Scientist: How does a small helical binder grip a surface where greasy side chains sit among hydroxyls and positive charges? The target is a glutathione S-transferase family protein from an unclassified Psychrosphaera.

Target sequence: MKLYGSTTSPFVRRLRLLLVQSDYQFVPFNIFGNDRDTIKKTNPTLKVPIFEDVIDGRTQQIFDSGNVFRYLYQKFEIQPLSVKEQNDLSVIDACCDSLVNMMILTRSGVEVNKDKLYFNIQRERQLSSFEYLEDQIAQGEFSNWRYPSIALLATVEWANFRSLFDFTGYPNIQRFIKDNSTQPGVLETAPKD

Starting minibinder: SEFADLVEQFLDDPGSMTPAQRRRLAELLDEQIERFAQSPDSEDREYAFNLFTGHIEQLAALN

The two are predicted to dock like this:
């Protein structure tokens, strides 16, 4: 089993944490550092993460973090996510995508403009998502180390690492991060420059 | 900046863009992709490529 990705990506880190007790090779990957034509033959999306496994004696590549996660859950015979768990994961994913988009736009020289609909919606999405997640932790959700908890930790720690969101007003999220800091692989996979 | 003004207009109201504005923004998006591709930060390289390529494709679909 091989996982291609970057060590700072919150989407790649989710899979590194899911694979922590498995025998796999992590392969650092730069879409701009290697021959793109070779990559196009095996991955038409040109995106990471890419997961590679041997299935029936043949090498198969699995694209997209969601497809990789679902494949691994089936491979390891882990009970599939409930509808509730799927909704929680969707909230985390939407929030993470919003943070990514705003980070890249800001780094491209676009100023956040509260008078523009796009920036208002992105900020409202981030706030409403983390308020939802804060409340869900208070209600006893995220108490098991299943994929939604892995995704939440990876997103929050990445957002802190990149200074993309202020969690000072979110004591339940802060407690969740502290309580799960000793989970296998969390320290070793933490984002760093 | 010209890039910031055009991308904000595109994100807020893509139908307001003239064909000349669409072509110009596509050029500037390509320039941003090339700039981010040189970043030592893998997130910059990957995320900027994904985001700005998506914008270029959306601009092409308006034509």
């Amino acid at each position: 089993m091989k996982l291609y990705g970057s060590t700072t990506s919150p989407f790649v880190r989710r899979l590194r944490l899911l694979l922590v007790q498995s025998d796999y090779q992590f392969v650092p990957f730069n879409i701009f550092g290697n021959d793109r034509d070779t990559i196009k033959k095996t991955n038409p999306t040109l995106k990471v993460p890419i997961f590679e496994d041997v299935i029936d004696g043949r090498t198969q590549q699995i694209f997209d973090s969601g497809n990789v996660f679902r494949y691994l859950y089936q491979k390891f015979e882990i009970q599939p996510l409930s509808v509730k768990e799927q909704n929680d994961l969707s909230v985390i994913d939407a929030c993470c995508d919003s943070l990514v988009n705003m980070m890249i736009l800001t780094r491209s020289g676009v100023e956040v403009n509260k008078d523009k609909l796009y920036f208002n919606i992105q900020r409202e999405r981030q706030l409403s998502s983390f308020e939802y997640l804060e409340d869900q932790i208070a209600q006893g959700e995220f108490s098991n180390w299943r994929y939604p908890s892995i995704a939440l930790l990876a997103t929050v720690e990445w957002a802190n690492f990149r200074s993309l969101f202020d969690f000072t007003g979110y004591p339940n999220i802060q407690r969740f991060i502290k309580d799960n800091s000793t989970q296998p692989g969390v320290l070793e996979t933490a984002p760093k420059d | 900046s010209e890039f910031a003004d055009l991308v904000e207009q595109f994100l807020d109201d893509p139908g307001s863009m003239t064909p000349a504005q669409r072509r110009r923004l596509a050029e500037l998006l390509d320039e941003q992709i090339e700039r981010f591709a040189q970043s030592p930060d893998s997130e910059d390289r990957e995320y900027a490529f994904n985001l700005f390529t998506g914008h270029i494709e959306q601009l092409a679909a308006l034509n």

Colleague: It has to cover the nonpolar patches while giving polar groups suitable partners. Every structure and binding outcome here is a computed prediction, not an assay result.

Scientist: The first round is A48P, in the binder's third helix, where alanine rests against the target's I104.

Colleague: The modelled interaction gets weaker, and no reliable pose emerges. Proline lacks a backbone NH and probably disrupts the helix. The starting design remains the baseline.

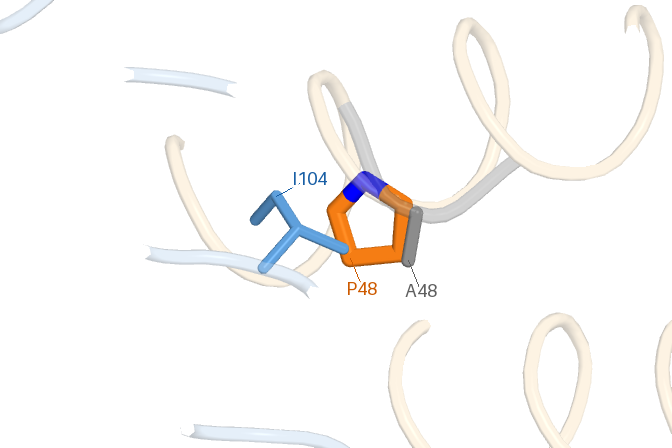
A48P beside target I104, with the old side chain gray, the new one orange and target residues blue. These views use one predicted model apiece and draw its polar contacts as dashes; the text goes by what most predictions agree on, which may be fewer bonds.

Scientist: What about F36H with N50E? F36, in helix two, lies against target I104, R107 and S108, while N50, in helix three, grazes target K47.

Colleague: The pair is predicted to boost binding and becomes the baseline. H36 still touches I104 and R107 and hydrogen-bonds to S108, while E50 forms a salt bridge with K47. Both plausibly suit their polar neighbours, though their contributions can't be separated.

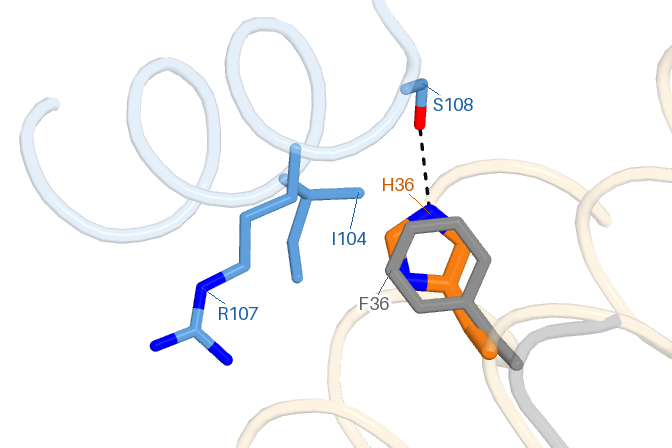
F36H with target I104, R107 and S108.

Scientist: Then Q32H and F52L? The binder's Q32 hydrogen-bonds to the side chain and backbone of target S108, and F52 contacts target I104.

Colleague: The modelled interaction gets much weaker, so neither is kept. H32 touches S108 without those hydrogen bonds, and the smaller L52 still reaches I104. Lost polar bonding or reduced bulk could be responsible.

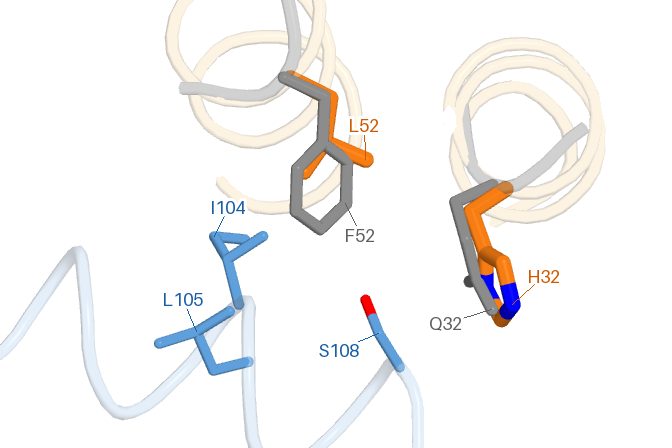
F52L and Q32H with target I104, L105 and S108.

Scientist: Take H36Y with A48V. Both old residues touch target I104, and H36 also meets R107 and bonds to S108.

Colleague: They are predicted to diminish binding sharply, leaving no dependable pose. Both add bulk near I104, so crowding is plausible, but neither can be singled out.

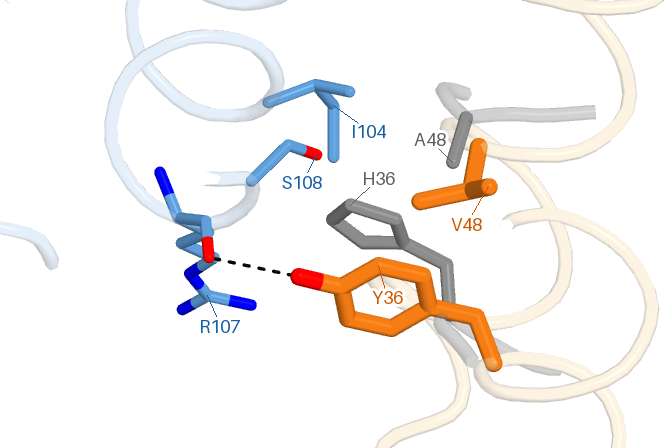
H36Y and A48V with target I104, R107 and S108.

Scientist: And A48L alone, at that same contact with target I104?

Colleague: Again the modelled interaction is far weaker, and the binder can't be placed with confidence. Leucine suits helices and nonpolar surfaces, so the likely problem is limited room. Alanine stays.

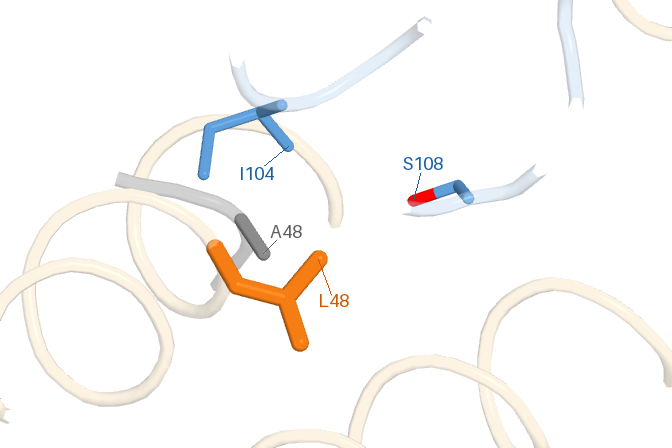
A48L with target I104 and S108.

Scientist: How about D12Q and L51F? D12, in helix one, touches target K116, and L51, in helix three, sits against target N101 and I104.

Colleague: Predicted binding diminishes, and the baseline stands. Q12 only brushes target K116, L117 and Y118. F51 additionally reaches target L105, but the binder's Q32 loses its bond to the S108 backbone. Removing a negative charge near lysine might hurt, as might accommodating the ring.

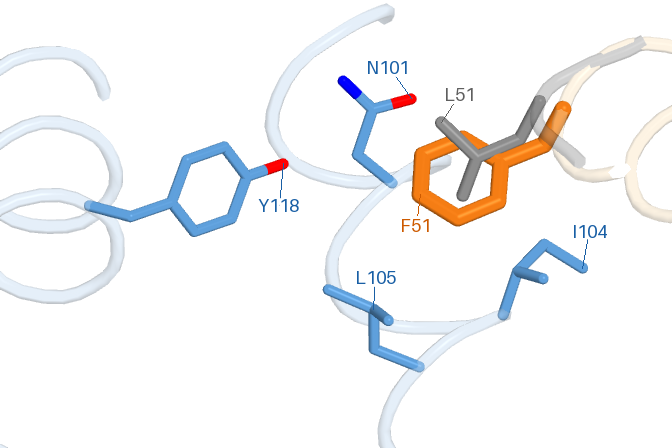
L51F with target N101, I104, L105 and Y118.

Scientist: What does Y47F do? This helix-three tyrosine hydrogen-bonds to target S9 and nestles among P10, F11, V100 and I104.

Colleague: The modelled interaction gets much stronger, giving a new baseline. F47 gives up the hydrogen bond but keeps those neighbours and also contacts target W158. The binder's E43 gains a backbone hydrogen bond to target T8. Presumably this largely nonpolar pocket fits a bare ring better, and the hydroxyl's bond doesn't repay the cost of burying it.

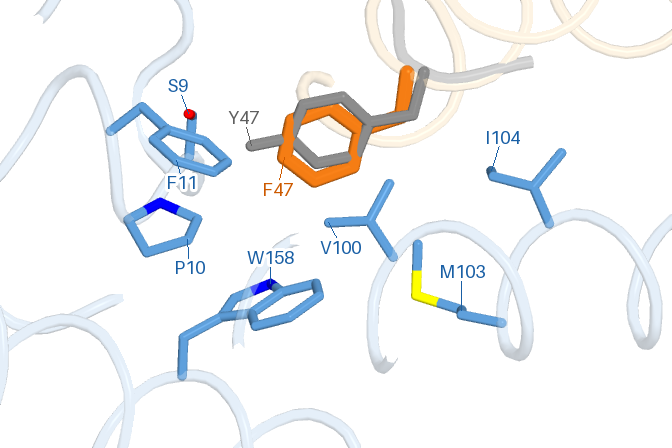
Y47F with target S9, P10, F11, V100, M103, I104 and W158.

Scientist: Consider E8R with D41R. E8, in helix one, touches target V110 and F119 and forms a salt bridge with K114. D41, in a loop, pairs with target R107 and R162, though it lies near the like-charged D193.

Colleague: A large loss of binding is predicted, and both acids stay. The salt bridges vanish: R8 barely reaches the target, and R41 makes no lasting contact. Positive charges probably suit these basic neighbours poorly, although the individual costs are unknown.

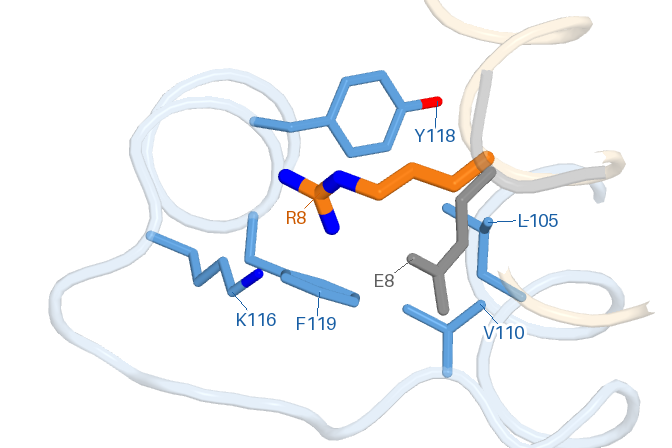
E8R with target L105, V110, K116, Y118 and F119, the old binder overlaid on the new pose.

Scientist: What about L51F by itself, replacing the leucine against target N101 and I104?

Colleague: On this baseline it makes the modelled interaction much weaker, so leucine stays. The ring again reaches target L105, while binder Q32 loses its S108 backbone bond and binder A4 leaves target V110. The extra bulk may shift the binder, so an added contact need not help.

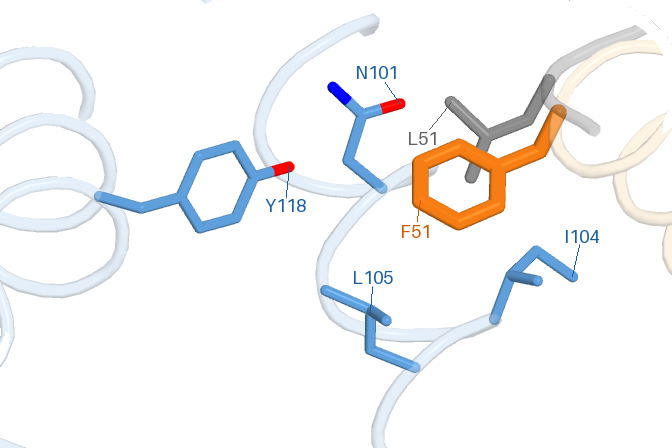
L51F with target N101, I104, L105 and Y118.

Scientist: Now R45I and A48K, both in helix three. R45 hydrogen-bonds to target N30 and lies against target F32, and A48 faces I104.

Colleague: Together they are predicted to diminish binding greatly, with no trustworthy pose. Isoleucine can't supply arginine's hydrogen bond, and lysine brings length and charge to a seemingly tight nonpolar spot. Either could matter, and neither carries forward.

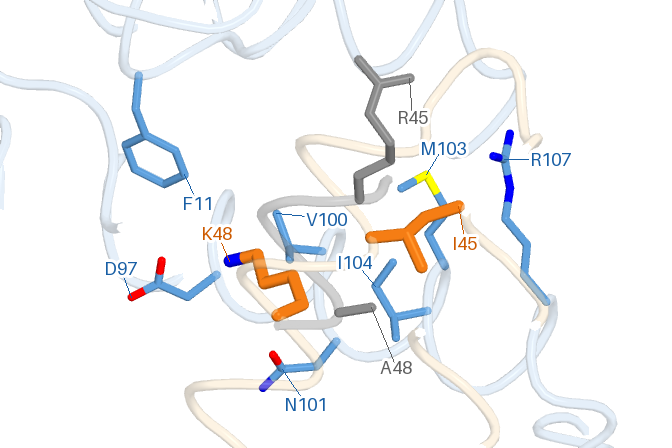
R45I and A48K overlaid on the earlier design's pose, with target F11, D97, V100, N101, M103, I104 and R107.

Scientist: And E43A? This glutamate, early in helix three, hydrogen-bonds to target T8 and W158, touches S9 and forms a salt bridge with R162.

Colleague: The modelled interaction weakens, so glutamate stays. Alanine preserves the backbone bond to T8 and contact with S9, but loses the carboxylate's bonds. Binder D41 and S42 pick up hydrogen bonds to T8, apparently without making up the difference.

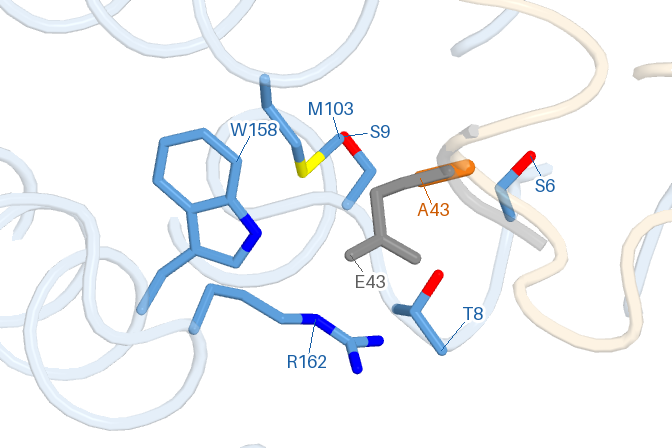
E43A with target S6, T8, S9, M103, W158 and R162.

Scientist: What happens with F3L? That ring in helix one covers target S108 and V110.

Colleague: Predicted binding diminishes steeply, and F3 is retained. Leucine hardly touches either residue, and the binder's E8 and L11 lose their links to target K114 and L105, respectively. The ring's reach probably helps seat the whole helix.

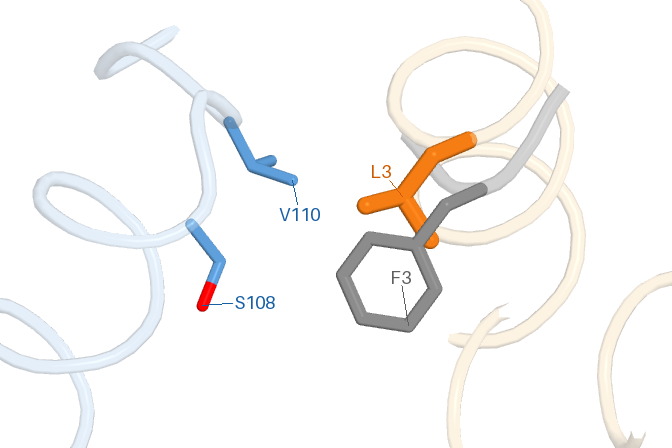
F3L with target S108 and V110.

Scientist: How do A4L and A48R fare? These alanines touch target V110 and I104, respectively.

Colleague: The modelled interaction becomes much weaker, leaving the baseline unchanged. L4 adds contact with target G109, and R48 keeps I104 while hydrogen-bonding to S108. However, binder F3 loses target V110, and binder E8 loses target F119. Arginine can evidently be accommodated, but either larger residue may displace better contacts.

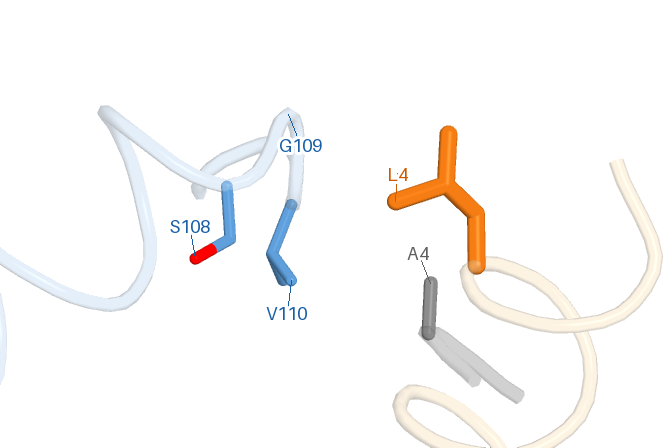
A4L with target S108, G109 and V110.

Scientist: Take L11P with F47Y. L11, in helix one, contacts target L105 and Y118, and F47 fills the pocket around target F11.

Colleague: This is predicted to diminish binding severely, with no convincing pose, and both are dropped. Proline probably distorts the helix, and tyrosine restores the hydroxyl that was disfavoured earlier. Since the earlier tyrosine designs do have poses, proline is the likelier cause of losing this one.

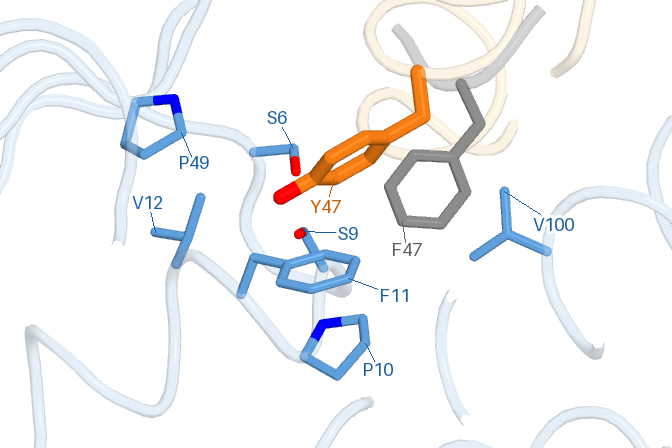
F47Y overlaid on the earlier design's pose, with target S6, S9, P10, F11, V12, P49 and V100.

Scientist: What about V7I and H55L? V7, in helix one, skims target L105 and V110, while H55, in helix three, has no stable target contact.

Colleague: The modelled interaction gets stronger, and both enter the baseline. I7 settles against L105, plausibly filling a gap with its extra carbon. L55 still makes no steady contact with the target, so the contacts don't explain any part it plays.

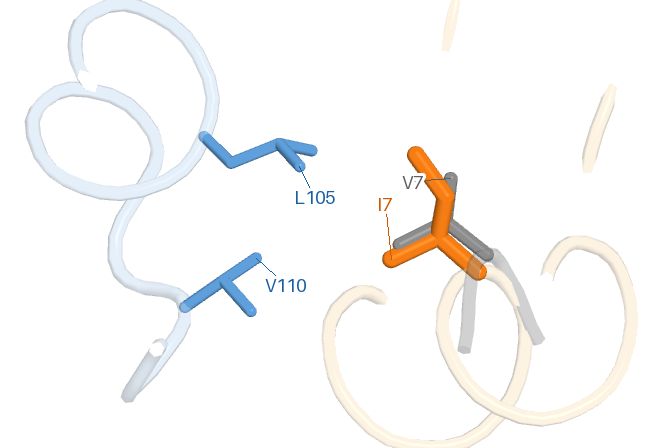
V7I with target L105 and V110.

Scientist: Which design comes out best overall?

Colleague: That one, carrying V7I, F36H, Y47F, N50E and H55L. It has a confidently modelled interface and is predicted to bind much more strongly than the start.

Final sequence: SEFADLIEQFLDDPGSMTPAQRRRLAELLDEQIERHAQSPDSEDREFAFELFTGLIEQLAALN

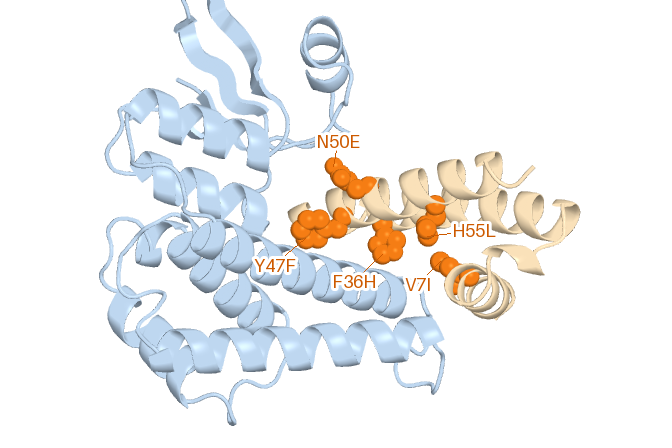
The whole final complex, with the target pale blue, the binder pale orange and side chains that differ from the start as orange spheres.

Scientist: So what does this target want from a binder?

Colleague: The predictions favor a closely fitted nonpolar core: binder F47 in the pocket of target P10, F11, V100 and W158, with small A48 and medium-sized L51 against target I104. In helix one they favor aromatic F3 over target S108 and V110, with I7 and L11 against target L105.

Around that core, they favor acids facing the target's positive charges, most clearly binder E43 at R162. Evidence from paired substitutions also supports binder E8 at K114, D41 at R107 and R162, and E50 at K47, along with Q32 and H36 hydrogen-bonding to target S108.

On the binder, they argue against proline within the helices, reversing those acidic charges, a hydroxyl on the ring at 47, a smaller residue at 3, and extra bulk at 48 or 51.